Tuning a minibinder against an FMN-binding protein

The starting design is a helical, 90-residue minibinder that rests its first and third helices against a pyridoxamine 5'-phosphate oxidase-related FMN-binding protein from Methanosarcinaceae. All structures and binding outcomes here are computed predictions, not measurements.

Target: MNYDPKKTHLISRIREVLESQSLAGLATSSSDIPYLSLVAFAVTDDLRYILFSTDTNTRKYSNISKNPSISFLIDSRKNADSDLSSAVAITATGHVEWINEQEMDRFKGIFLGKHPQLRDFVDSNTTVLLRADIDKYIVVSNFSKVSELAMSD

Starting design: NNNTPKDLANLKRARELAEQVVGLVDEINPLKLADDPEGYEAIARKRAEATELLGQIKEVVEKTAREGSLATAKEIKSMLITAAAKLLFI

Backbone model:
Amino acid sequence: MNYDPKKTHLISRIREVLESQSLAGLATSSSDIPYLSLVAFAVTDDLRYILFSTDTNTRKYSNISKNPSISFLIDSRKNADSDLSSAVAITATGHVEWINEQEMDRFKGIFLGKHPQLRDFVDSNTTVLLRADIDKYIVVSNFSKVSELAMSD
Amino acid sequence: NNNTPKDLANLKRARELAEQVVGLVDEINPLKLADDPEGYEAIARKRAEATELLGQIKEVVEKTAREGSLATAKEIKSMLITAAAKLLFI
Repeated sequence: MNYDPKKTHLISRIREVLESQSLAGLATSSSDIPYLSLVAFAVTDDLRYILFSTDTNTRKYSNISKNPSISFLIDSRKNADSDLSSAVAITATGHVEWINEQEMDRFKGIFLGKHPQLRDFVDSNTTVLLRADIDKYIVVSNFSKVSELAMSD
Repeated sequence: NNNTPKDLANLKRARELAEQVVGLVDEINPLKLADDPEGYEAIARKRAEATELLGQIKEVVEKTAREGSLATAKEIKSMLITAAAKLLFI
């Protein structure tokens, strides 16, 4: 990541929201039909990857198998009146990659470090842990402030 | 330690309830994939049934925490969390 004070502040804001929130809305699609579902997620320190786990018999998994393009919505709402002035909404867009054997322990460790209570869920024979490679983050706060962070190589 | 007869009975009951929740989730997912209007009411009923069963597992956790071992209560709570995650993340 190139040094830039504004970029450094944006990265810190994104990390803070993603680390403080446990669940994300996951958008998947197939044949131009969108589907939203809830996932537990964990982000890597460099913000390049978001980890999540799903049963393989779900619509979200079926969609991902046909079209790996996805997005996440993560927000700081408290379902209170102040949300309209103070909540932060983050859209992360990218695509799913299946985790290879050499990297599985690393990414599983990151996910379970955040969600230790989900160990049996992740270890179930019917679930898979997936890695989303993030292309960019879009951050919206205070109604009018929109910032983007591109995750270029 | 979860060797007492009461702890073993509570473990067995919690496991049976959790298996029923997982079974219901396994029935819901294909119905959602089919996206058949005939299946929508069945999905709603199965979600409601699974939610009631999760409540019963929660009661077993609380009973075990009061009357049994903490180790057993923790094990049953793990079953509850896993079953709840399967329902929530469908």

On binder helix 1, N29, K32 and L33 meet the target's Y35 and N57–R59. Helix 3 lies across the target's Q117, D120 and F121, with binder F89 reaching toward target L23, L38, V39 and A40. Each mutant is made from, and compared with, the best design so far, called the parent.

1. Binder I90, the last residue, only grazes target Y35, S37, T58 and K60. What does I90→Y do? Result: Predicted affinity falls sharply. No reliable bound pose emerges, so contacts cannot explain the loss, though the ring may be too bulky here.

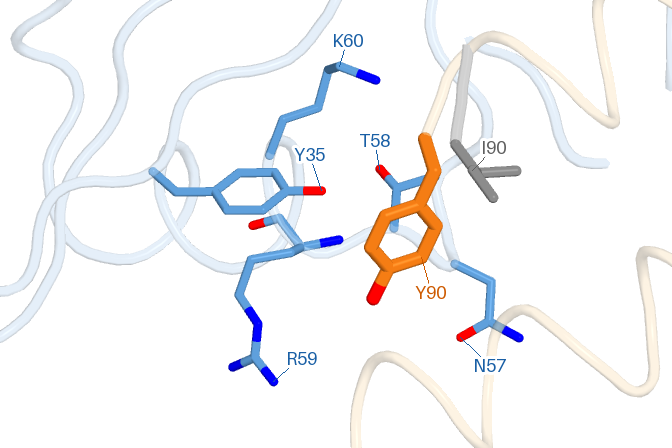
I90→Y near target Y35, T58 and K60, with the old side chain gray, the new one orange and target residues blue. Dashes in these pictures mark polar contacts in a single prediction; the text follows the consensus of the predictions, so the two can differ.

2. Binder N29 hydrogen-bonds to target N57 and rests against N57 and T58. How does N29→V fare? Result: The modelled interaction gets much weaker, and the binder's placement becomes uncertain. Valine's branched, nonpolar side chain may be a poor partner for this polar target loop.

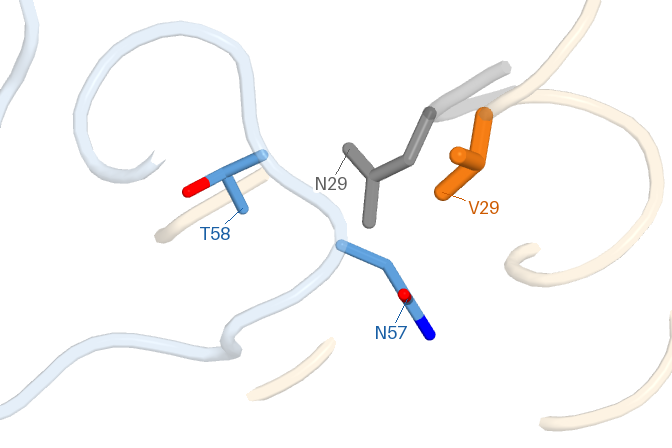
N29→V beside target N57 and T58.

3. Binder D35, in a loop, brushes target R59. What follows from D35→T? Result: Predicted affinity is about level, and the parent stays. Threonine makes no lasting target contact, while hydrogen bonds gained and lost elsewhere may cancel out.

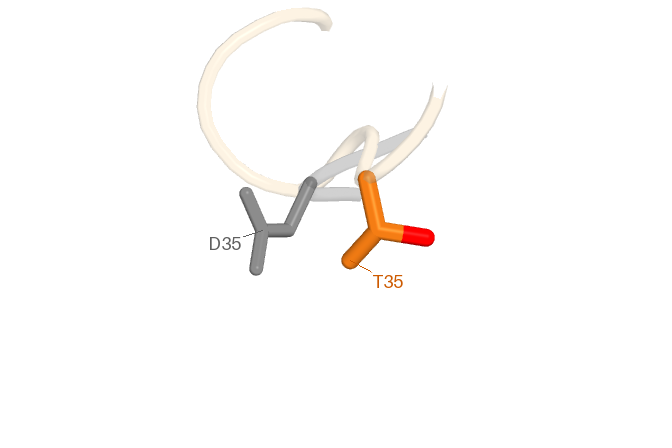
D35→T, with the old binder laid onto the new pose and no target residue close enough to draw.

4. Back at binder N29, with its contacts to target N57 and T58, what about N29→H? Result: The modelled interaction hardly changes, and the swap is not kept. Histidine leans on N57 without the hydrogen bond, suggesting that polarity or shape matters more than that particular bond.

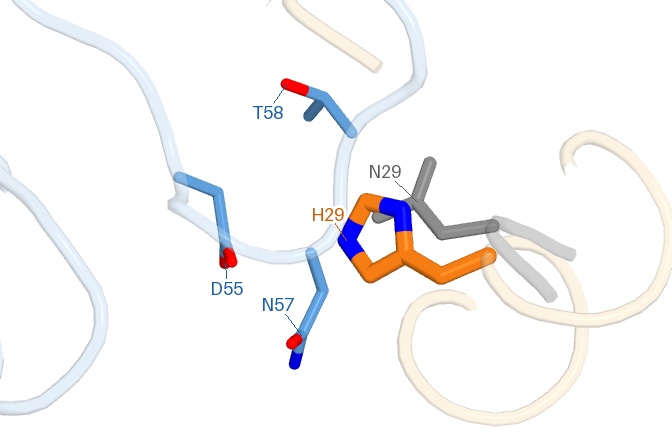
N29→H near target D55, N57 and T58.

5. Binder K32 hydrogen-bonds to target Y35 and has a backbone hydrogen bond with target R59. What does K32→Q bring? Result: Predicted affinity rises, and this mutant becomes the parent. Glutamine both bonds to and lies against Y35, which also gains a backbone hydrogen bond with binder I90. A neutral amide may settle beside the tyrosine more easily than lysine does.

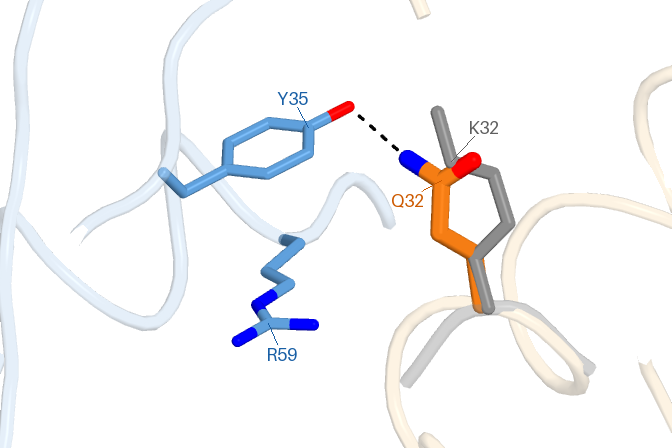
K32→Q with target Y35 and R59.

6. In this parent, binder D35 forms a salt bridge with target R59, L88 touches target L38, and I90 has backbone hydrogen bonds with target Y35 and K60. How does D35→E + L88→R + I90→Q compare? Result: It is inferior by the score. The salt bridge and backbone bonds persist, but R88 only skims target L23 and L38, and binder N29 and Q32 lose some packing. Looser packing may be the cause, though no single swap can be blamed.

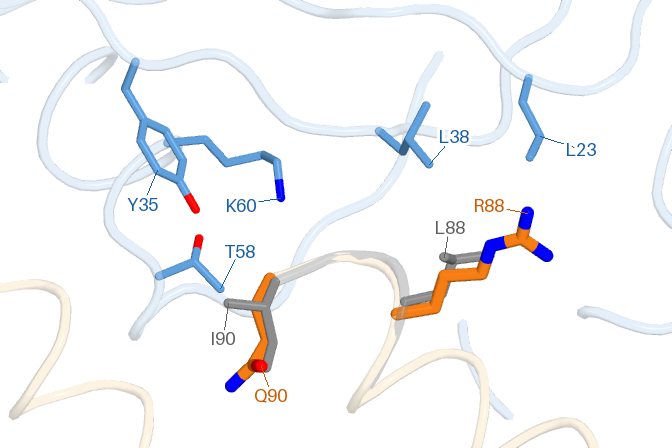
I90→Q and L88→R among target L23, Y35, L38 and K60.

7. Binder E38, on helix 2, has no lasting contact with the target. Does E38→A matter? Result: Predicted affinity holds about steady, and the parent remains. Alanine makes no lasting contact either, as expected for a position outside the interface.

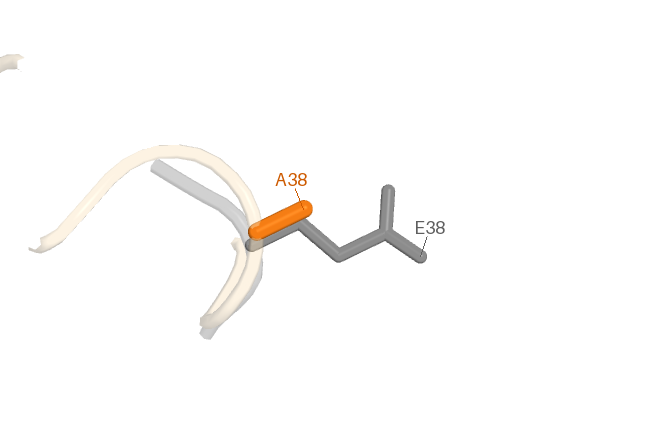
E38→A, with no target residue near enough to draw.

8. Binder L33 now lightly touches target R59 and S62. What happens with its isomer, in L33→I? Result: The modelled interaction gets stronger, and the swap is carried forward. Isoleucine nestles against target T58, R59 and S62, probably because branching nearer the backbone fits this surface. Binder D26 also gains a hydrogen bond to target N57, and Q32 shifts its packing from target Y35 to R59.

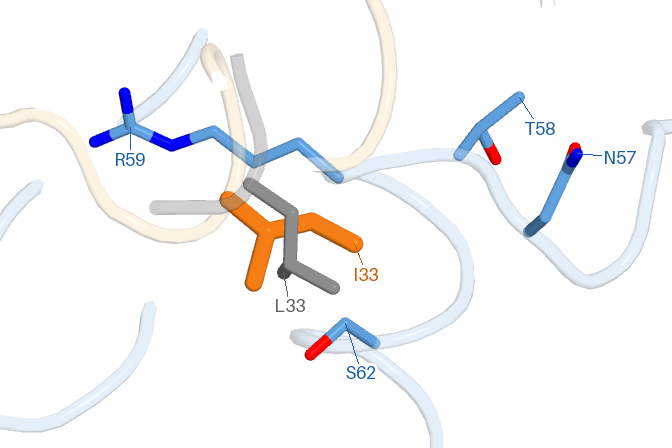
L33→I beside target T58, R59 and S62.

9. On helix 3, binder S78 hydrogen-bonds to target D120, A85 touches target F121, and F89 contacts target L23, L38, V39, A40 and F121. What comes of S78→L + A85→S + F89→L? Result: Predicted affinity falls. S85 still touches F121, but L78 loses the hydrogen bond and L89 no longer reaches L23 or A40. An underfilled hydrophobic pocket is one plausible cause, although the swaps are not tested separately.

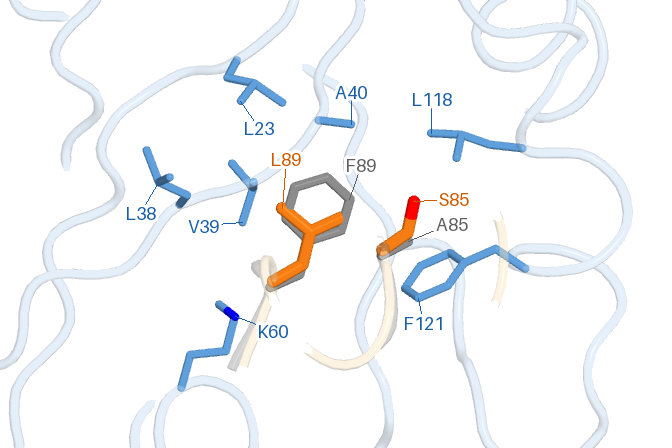
F89→L and A85→S among target L23, L38, V39, A40 and F121.

10. Binder I90 holds target Y35 and K60 through backbone hydrogen bonds. What does I90→Q do alone? Result: The mutant roughly ties with the parent and is set aside. Both bonds survive, which suggests that they do not require a hydrophobic side chain.

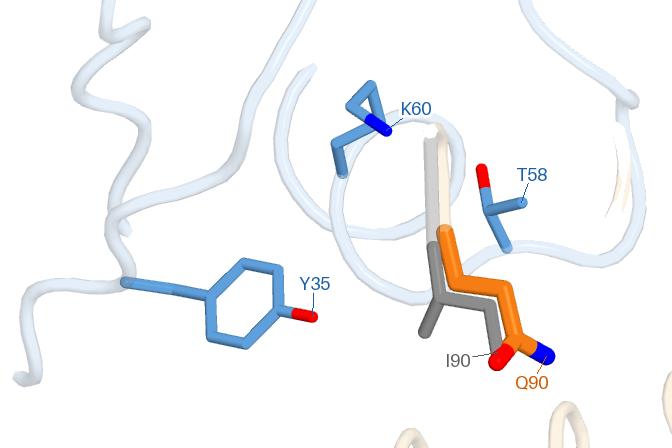
I90→Q with target Y35, T58 and K60.

11. Binder D35 lies against target R59 and pairs with its charge. How does D35→E do alone? Result: The modelled interaction gets weaker. Glutamate keeps the salt bridge and also reaches the target's own I33, so the contacts do not explain the decline.

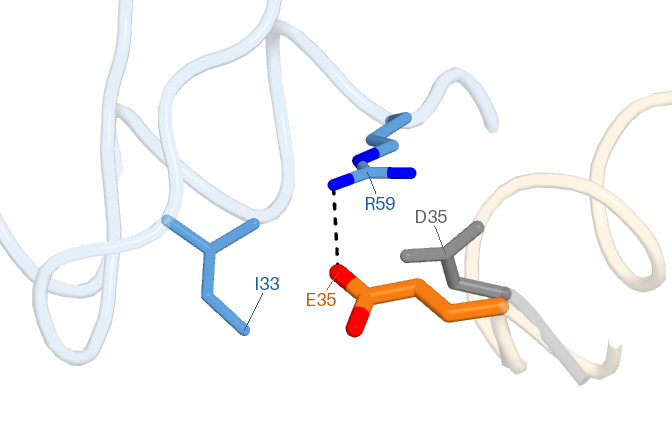
D35→E near target I33 and R59.

12. Binder K86 forms a salt bridge with target D55, touches F121 and hydrogen-bonds to S124 and T126, while binder D35 and L88 meet target R59 and L38, respectively. What about D35→E + K86→F + L88→R? Result: This mutant is superior by the score and becomes the parent. F86 trades lysine's polar bonds for packing against target D55, F121, S124 and T127. E35 keeps its salt bridge and adds target I33, while R88 makes only glancing contact. Binder D26 and N29 lose their hydrogen bonds to target N57, and D26 sits near the like charge of D55. The new aromatic packing may outweigh these costs, but no mutant isolates it, so the gain belongs to the combination.

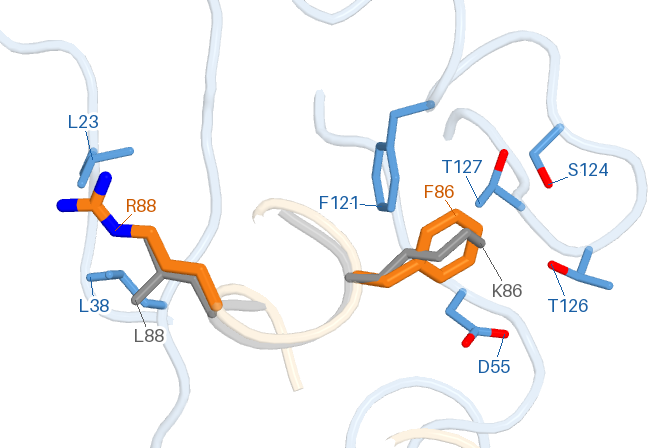
K86→F and L88→R near target L38, D55, F121, S124 and T127.

13. Binder I90 still has its backbone bonds with target Y35 and K60. Where does I90→N lead? Result: Predicted affinity falls. The Y35 bond disappears, and binder Q32 loses its hold on target R59. Asparagine may position the chain's end less well than isoleucine or glutamine.

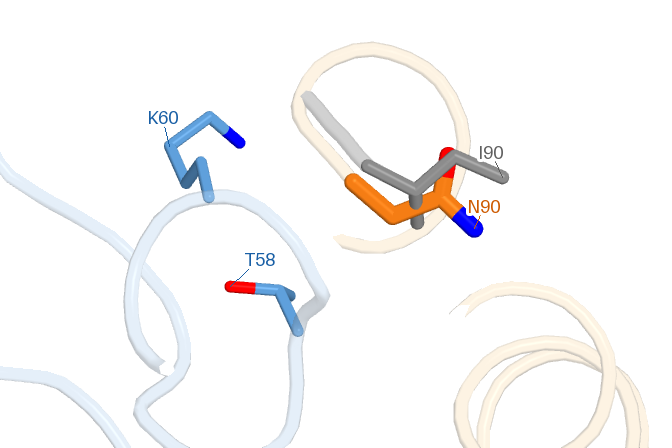
I90→N beside target T58 and K60.

14. Binder Q32 engages target Y35 and R59, T82 rests on target D120 and F121, and A85 also touches F121. What is the effect of Q32→R + T82→K + A85→Y? Result: The mutant is far inferior by the score and has no dependable pose. Larger side chains may crowd these close contacts, but their separate effects are unknown.

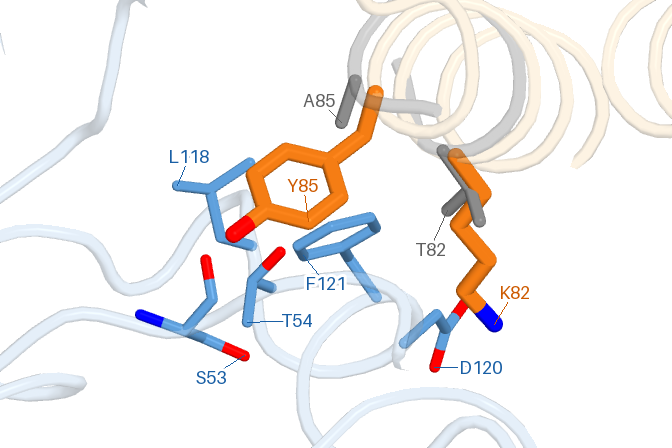
A85→Y and T82→K, with the mutant laid onto the parent's pose, near target S53, T54, L118, D120 and F121.

15. With binder T82 against target D120 and F121, what does T82→D do? Result: The modelled interaction gets much weaker. Aspartate hydrogen-bonds to the backbone of F121 but no longer packs against that residue, and binder F86 loses target S124. D82 also stays beside D120, so charge repulsion probably adds to the cost.

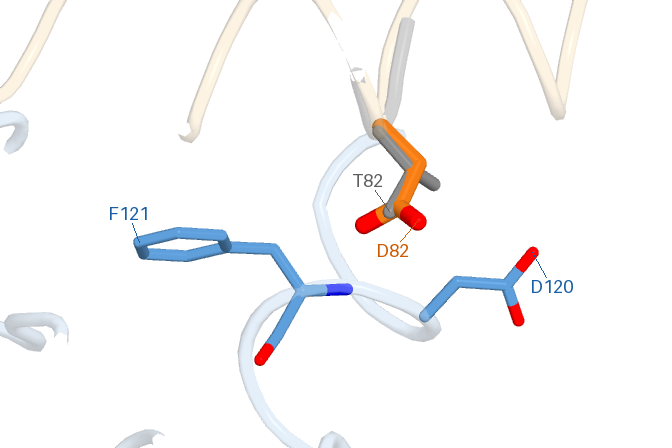
T82→D with target D120 and F121.

The best design overall is mutant 12, carrying K32→Q + L33→I + D35→E + K86→F + L88→R. Its predicted affinity is far above the starting design's, and its interface is modelled with confidence.

Final design: NNNTPKDLANLKRARELAEQVVGLVDEINPLQIAEDPEGYEAIARKRAEATELLGQIKEVVEKTAREGSLATAKEIKSMLITAAAFLRFI

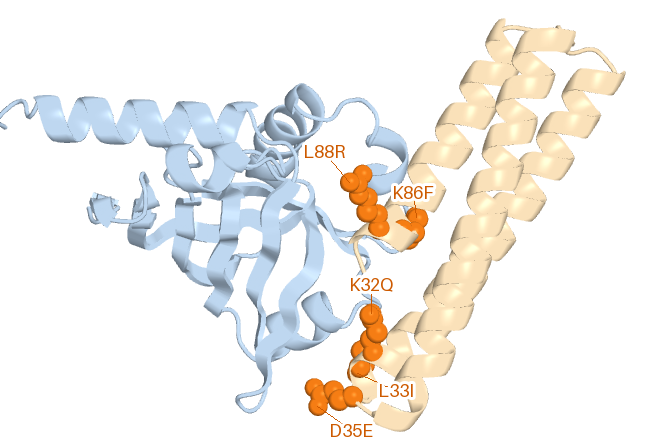
The whole final complex, with the target pale blue, the binder pale orange and side chains that differ from the start as orange spheres.

What does this target want from a binder? On helix 1, the predictions favor glutamine at 32 against target Y35 and R59, isoleucine at 33 against target T58, R59 and S62, and a polar residue such as asparagine or histidine at 29. At position 90, they favor isoleucine or glutamine, which preserve the backbone bonds to target Y35 and K60.

On helix 3, the favored design surrounds target F121 with threonine at 82, alanine at 85 and phenylalanines at 86 and 89, while serine at 78 bonds to target D120. Apart from position 82, that evidence comes from combined swaps. Binder E35 and R88 have no demonstrated benefit of their own, and E35 alone is unfavorable. The predictions argue against valine at 29, aspartate at 82, tyrosine or asparagine at 90, and enlarging 32, 82 and 85 together.